Sequence variants of a minibinder against tubulin-specific chaperone A

The target is tubulin-specific chaperone A from Xylariomycetidae.

Target sequence: MPAPSPLKIATQAVSRLVTEEKYYQKELSSQNARIEKLDADIKNGSDTDSNAEFMLKQEQKAMEETKAVFGPLKQRIFEATQRLEEQIATAEGAQDANQDELTKAKEVLASAPKEEA

Starting binder sequence: SKTPLEKILEALEEAKAEIEELIKIYAKYPEIVEELKDLLAMVEETIKKTEEAIKKYPPGNPLGVIAVANNVRKFFAKLAIVMQLLKEANSN

Folding the sequences together gives this model.
Amino acid sequence: MPAPSPLKIATQAVSRLVTEEKYYQKELSSQNARIEKLDADIKNGSDTDSNAEFMLKQEQKAMEETKAVFGPLKQRIFEATQRLEEQIATAEGAQDANQDELTKAKEVLASAPKEEA
Amino acid sequence: SKTPLEKILEALEEAKAEIEELIKIYAKYPEIVEELKDLLAMVEETIKKTEEAIKKYPPGNPLGVIAVANNVRKFFAKLAIVMQLLKEANSN
């Protein structure tokens, strides 16, 4: 099986990390919604057994863990984006560059979160 | 018959073996290996928590599954993302 090009690998790395960031953003929203529902159910007494309070504590802990992911993930995205820029520049300087890969790479680069100040 | 936690543990161990094979396949591509090693660490932590839940909670107690559910869901979601992107990269 032929190896993927360095440009394609760098493109894919950014795509994977950006998709992961979107997953965690969605997960944070879902966690908040589940916490609100559990809190309301406990207040109303509609689920009075100890499982509801245990579930609430587990969801709160999970949400704090999710919040902690974003800093390191943004740093990884920044680093992957820099590598992608380098691979785009290398490919543009080559006579045999794959234009479909270049087009995709530039699209992925443009869609990535902006560089932190 | 296997309990829900034992079924979860089996699925996690199978996924771990797959990740270990992928690290060998992609050994020359540091960006991919870095992602796969993070995924491997995540499955190993999730396995540990699942084993602890099996020891702590009797069969049939829902708290065992509840205690690991978020870690398990997060792991399989990330696995699915990584596998799909690797599949797309190899199809071109």

All structures and binding effects described here are computed, not measured.

The A89V mutant is predicted to bind more tightly than the starting binder. Position 89, in binder helix 3, keeps its backbone hydrogen bond to target K8, and the valine adds packing against target Q12, which probably accounts for the gain. This mutant becomes the reference, the best design so far and the background for further replacements.

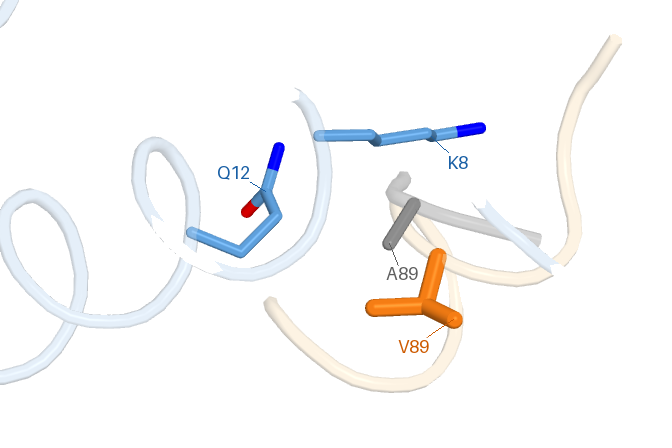
A89V beside target K8 and Q12, with the old side chain in gray, the new one in orange and target residues in blue. Here and below, any dashes link polar atoms that lie close in one sampled model; the text counts only contacts that most of the models share.

A77L is disfavored by the calculation and is not kept. Alanine and leucine at this helix 3 position both rest against target Y23, so the larger side chain gains no partner, although binder N70 acquires a hydrogen bond to target E59. Space beside the tyrosine may be limited.

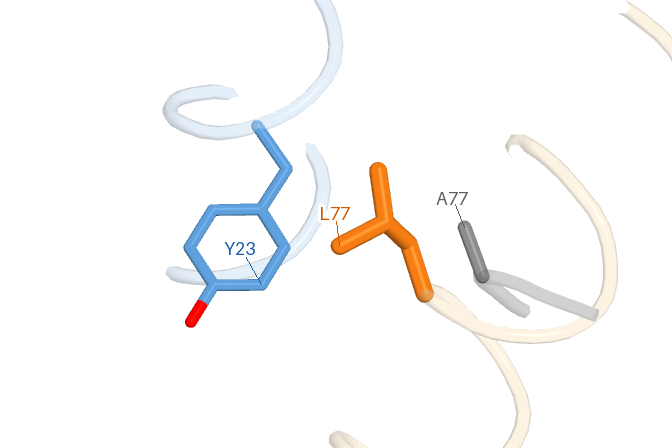
A77L with target Y23.

A67L+A77W+K78Y is predicted to bind far more weakly and is discarded. In the reference, these helix 3 residues contact target F54, Y23 and E20, respectively, the last through a salt bridge. The mutant cannot be placed reliably on the target. Added bulk and the lost charge are plausible causes, but their effects cannot be separated.

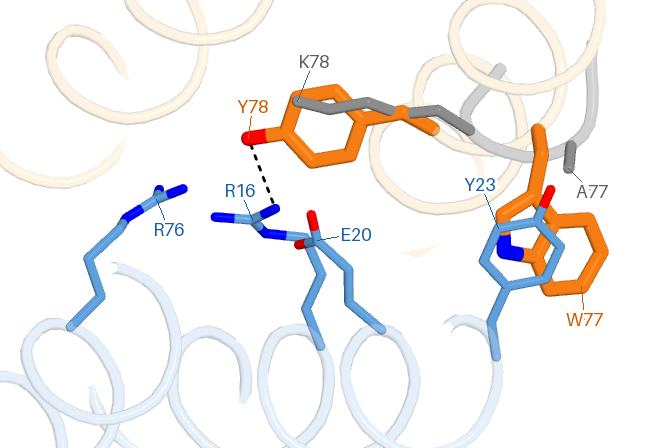
K78Y and A77W with target R16, E20, Y23 and R76.

N70H leaves predicted binding essentially unchanged, and the reference stands. Histidine lies against target A62, as asparagine does, while nearby in helix 3 binder K74 loses its hydrogen bonds to target T66 and the A62 backbone. Those bonds appear to contribute little.

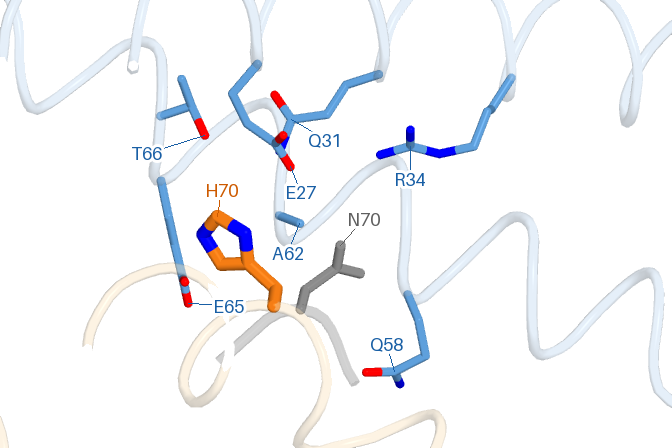
N70H among target residues including Q58, A62, E65 and T66.

The calculation strongly disfavors E31W+E35Q+N70M, which is set aside. In the reference, E31 and E35 of binder helix 2 respectively touch target I9 and form a salt bridge with target R16, while binder N70 meets target A62. The mutant removes two negative charges and adds hydrophobic bulk, but yields no dependable model of the complex to show which change matters.

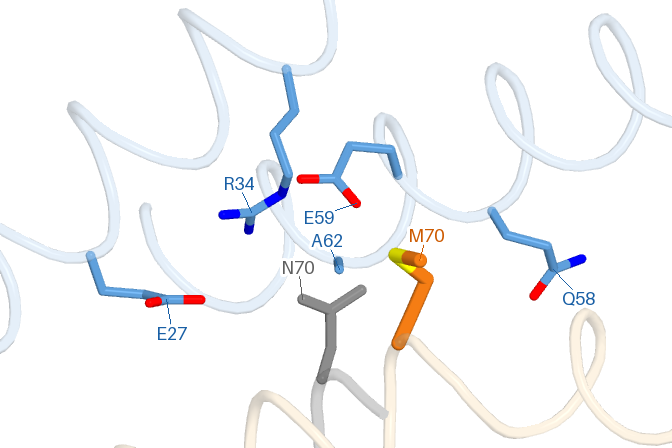
N70M with target E27, R34, Q58, E59 and A62.

K78A is expected to hurt binding, so the reference retains lysine. This helix 3 lysine lies along target E20 and forms a salt bridge with it, whereas alanine makes no stable contact with the target. Depriving the acidic side chain of its partner, with nothing to compensate, is the likely cost.

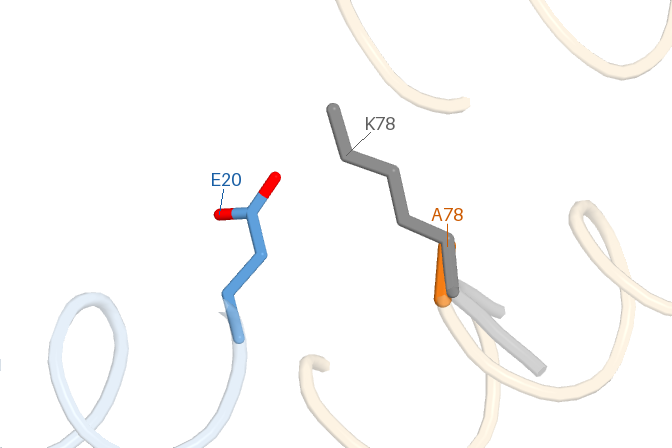
K78A with target E20.

N90L is neutral in the calculation and is not adopted. Near the end of binder helix 3, asparagine only grazes target M1, while leucine packs against it. A contact with the very tip of the target chain, which may be mobile, seems to be worth little.

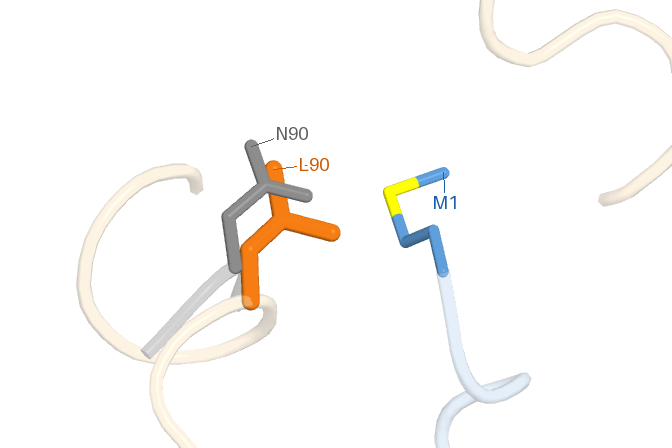
N90L with target M1.

With L63F, predicted binding stays about the same, and the reference is unchanged. Both side chains reach from binder helix 3 to target N51 and F54. The aromatic ring finds no additional partner and apparently offers no advantage over leucine.

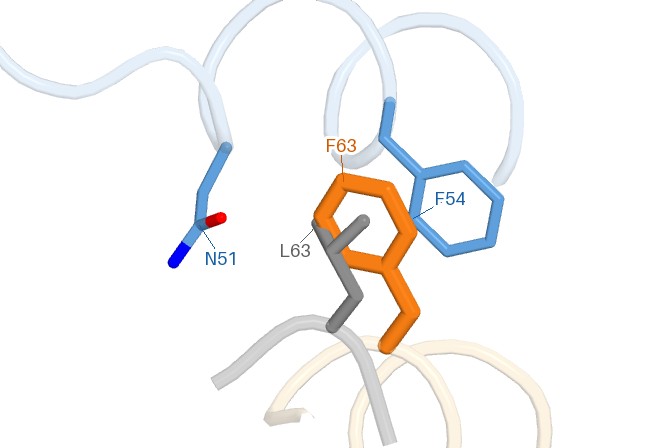
L63F with target N51 and F54.

Y29L+Y57I+I66L is expected to hurt binding severely and is dropped. In the reference, binder loop residue Y29 rests on target P4, loop residue Y57 brushes target F54, and I66 of helix 3 sits against target F54, M55 and Q58. No reliable bound arrangement emerges for the mutant, so the loss cannot be assigned to either missing ring or to the altered branching at position 66.

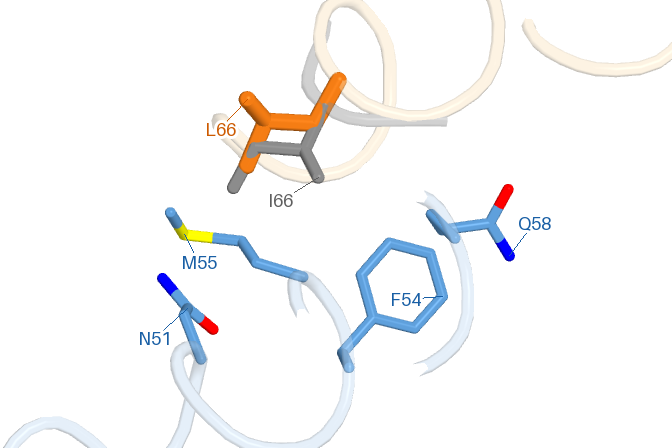
I66L with target N51, F54, M55 and Q58.

The L85F mutant is predicted to bind much more tightly and becomes the reference. Leucine at this helix 3 position contacts only target R16, whereas phenylalanine spans Q12, A13 and R16. The broad ring probably suits the surface formed by the small alanine and the aliphatic parts of its longer neighbors. Elsewhere, binder Y29 gains contact with target I9, and binder K49 approaches the similarly charged target K61.

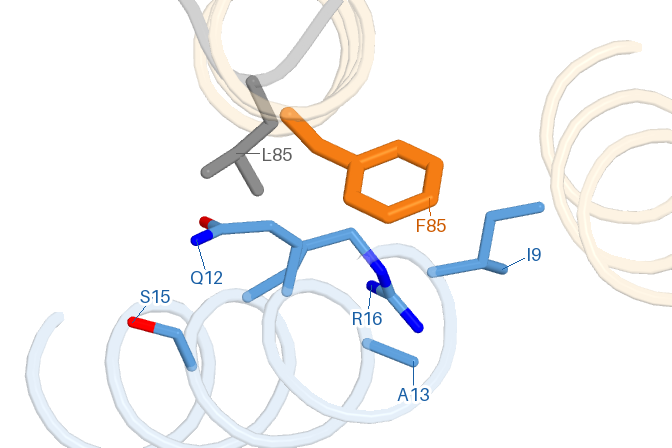
L85F with target I9, Q12, A13, S15 and R16.

E35H is favored by the calculation and is carried forward. In binder helix 2, glutamate forms salt bridges with target R16 and R76; histidine gives these up, but stays against R16, hydrogen bonds to it and also reaches target A13. New salt bridges link binder E34, D38 and K49 to target R76, R16 and E65, respectively, while binder Y29 and K78 lose their packing with target I9 and E20. The benefit may come from both the local fit and the rearranged charge pairs.

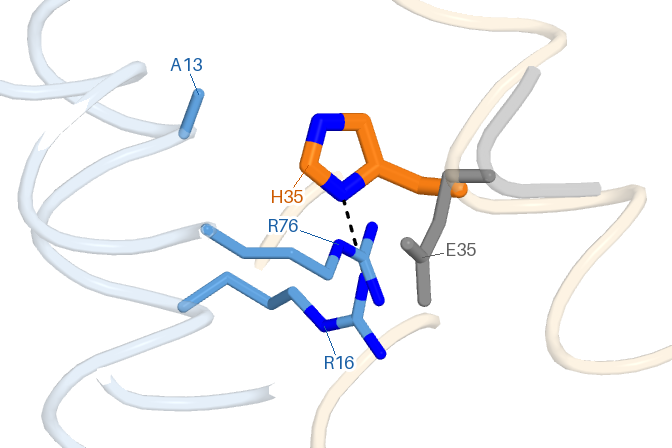
E35H with target A13, R16 and R76.

M42R+L63Q+K78V is expected to help binding and becomes the next reference. In binder helix 2, M42 hardly reaches target Y24, whereas arginine hydrogen bonds to it and forms a salt bridge with target E20, despite lying near the positive target R16 and R76. In helix 3, V78 packs against E20 in place of the lysine salt bridge, and Q63 hydrogen bonds to target N51 while still touching F54. Binder Y57 and I66 gain packing with target F54 and Q58, respectively, although binder D38 now lies near the like charge of E20. Arginine may make the lysine dispensable by taking over its partner, but no single replacement can be credited.

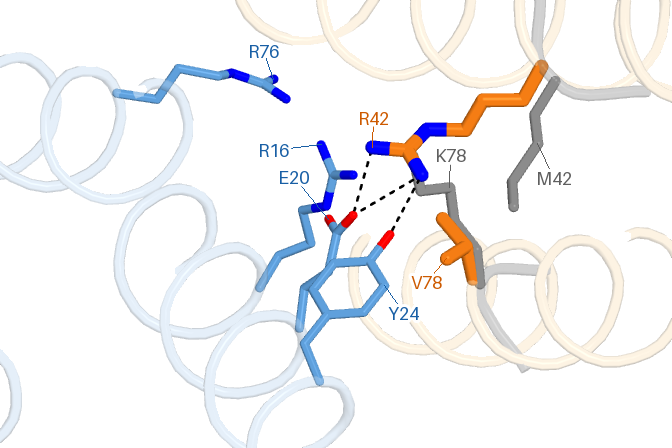
M42R and K78V with target R16, E20, Y24 and R76.

Weaker binding is predicted for D38R+I66V+A67L, which is not retained. D38 in binder helix 2 pairs with target R16 and R76, whereas arginine loses both salt bridges and sets a positive charge against R76. In helix 3, V66 no longer reaches target N51, and L67 only skims target F54 and Q58, where alanine sits against F54. Binder E34 also loses its salt bridge to target R83, and binder Y57 its packing with F54. The charge reversal is a plausible cause, though it is not tested alone.

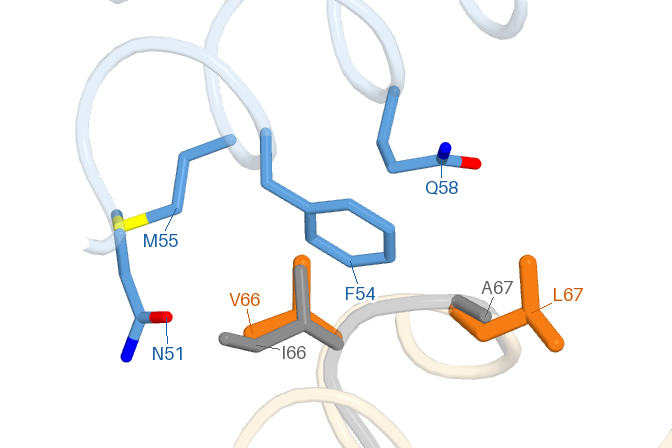
I66V and A67L with target N51, F54, M55 and Q58.

N70S makes no appreciable difference to the calculation, and asparagine stays. The shorter serine in helix 3 trades packing against target A62 for glancing contacts with target Q31 and A62, suggesting that this position carries little of the interface.

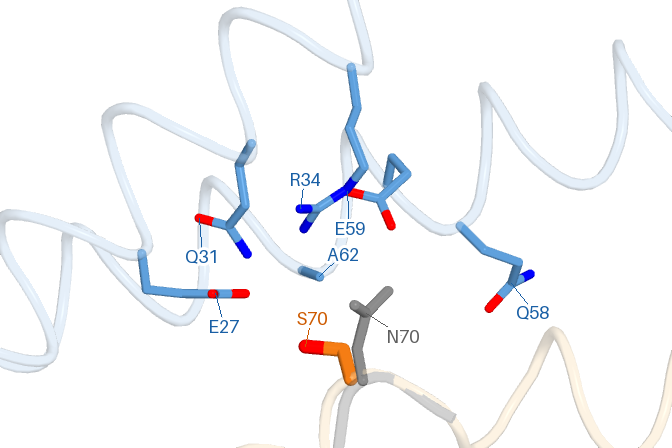
N70S among target residues including Q31, E59 and A62.

I66V alone is predicted to bind about as tightly as the reference and is not taken up. Valine keeps the helix 3 contacts with target F54 and Q58 but loses those with N51 and M55. This tolerance suggests that the penalty of D38R+I66V+A67L involves one or both of the other replacements.

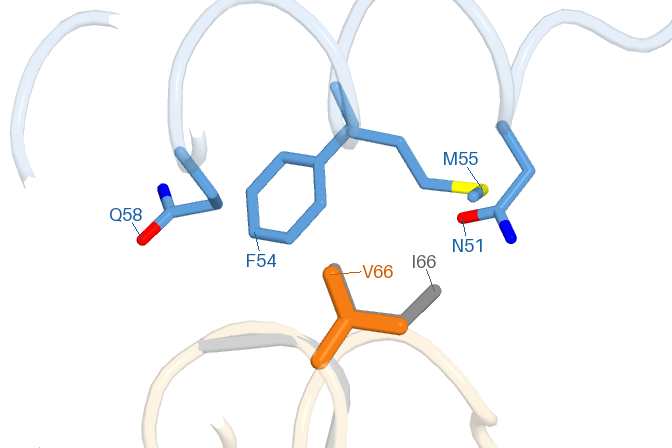
I66V with target N51, F54, M55 and Q58.

H35D+N71H+N92Y is disfavored by the calculation, leaving the reference in place. Binder D35 forms salt bridges with target R16 and R76 but lacks the histidine's contact with A13. In helix 3, H71 turns a marginal contact with target E65 into a hydrogen bond, and the binder's last residue shifts from grazing target K8 to resting on target P2. Meanwhile, binder E34 and D38 lose salt bridges to target R83 and R16, respectively. The losses may outweigh the new contacts, but the individual effects are unresolved.

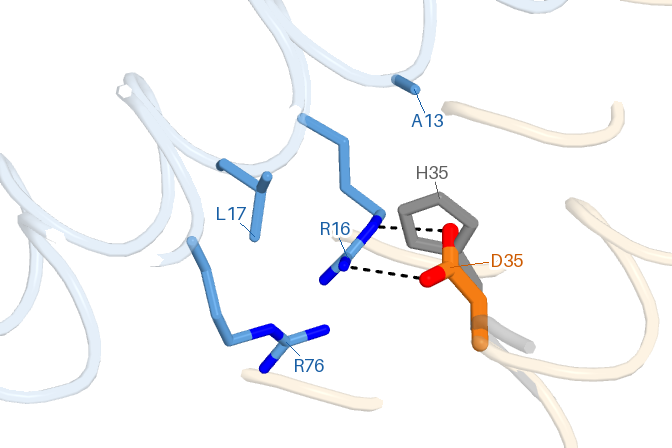
H35D with target A13, R16, L17 and R76.

The best design overall is E35H+M42R+L63Q+K78V+L85F+A89V, which is predicted to bind far more tightly than the starting binder and has a confidently modelled interface.

Final binder sequence: SKTPLEKILEALEEAKAEIEELIKIYAKYPEIVEHLKDLLARVEETIKKTEEAIKKYPPGNPQGVIAVANNVRKFFAVLAIVMQFLKEVNSN

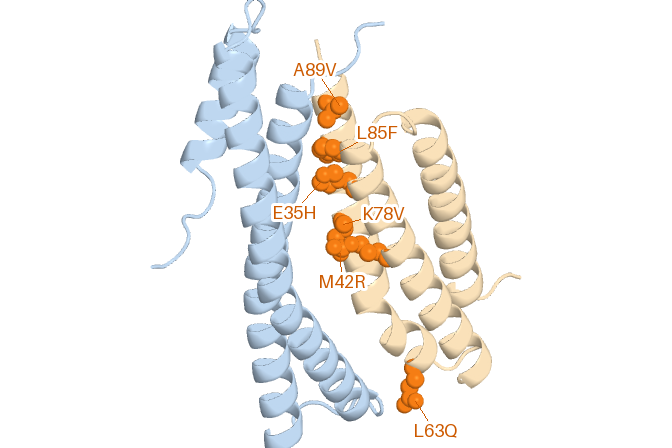
The final complex, with the target in pale blue, the binder in pale orange and side chains that differ from the start as orange spheres.

The predictions favor a binder that covers the target helix running from I9 to Y24. The clearest preferences are phenylalanine at binder position 85, over target Q12, A13 and R16; valine at 89, against target P4, I9 and Q12; and histidine at 35, beside target A13 and R16. The charged patch nearby appears to want complementary partners: an acid at binder position 38 for target R16 and R76, and a base for target E20, supplied by binder K78 or, in the favored combination with Q63 and V78, by R42. Binder positions 57, 63, 66 and 67 surround target F54, where phenylalanine at 63 and valine at 66 are tolerated without benefit. The single replacements at 70 and 90 likewise offer nothing.

The predictions argue against putting a bulky residue at binder position 77, opposite target Y23, and against removing the partner of target E20 without a substitute. Less certainly, because the evidence comes from combined replacements, they also disfavor a positive charge at binder position 38 and leucine in place of the small alanine at 67.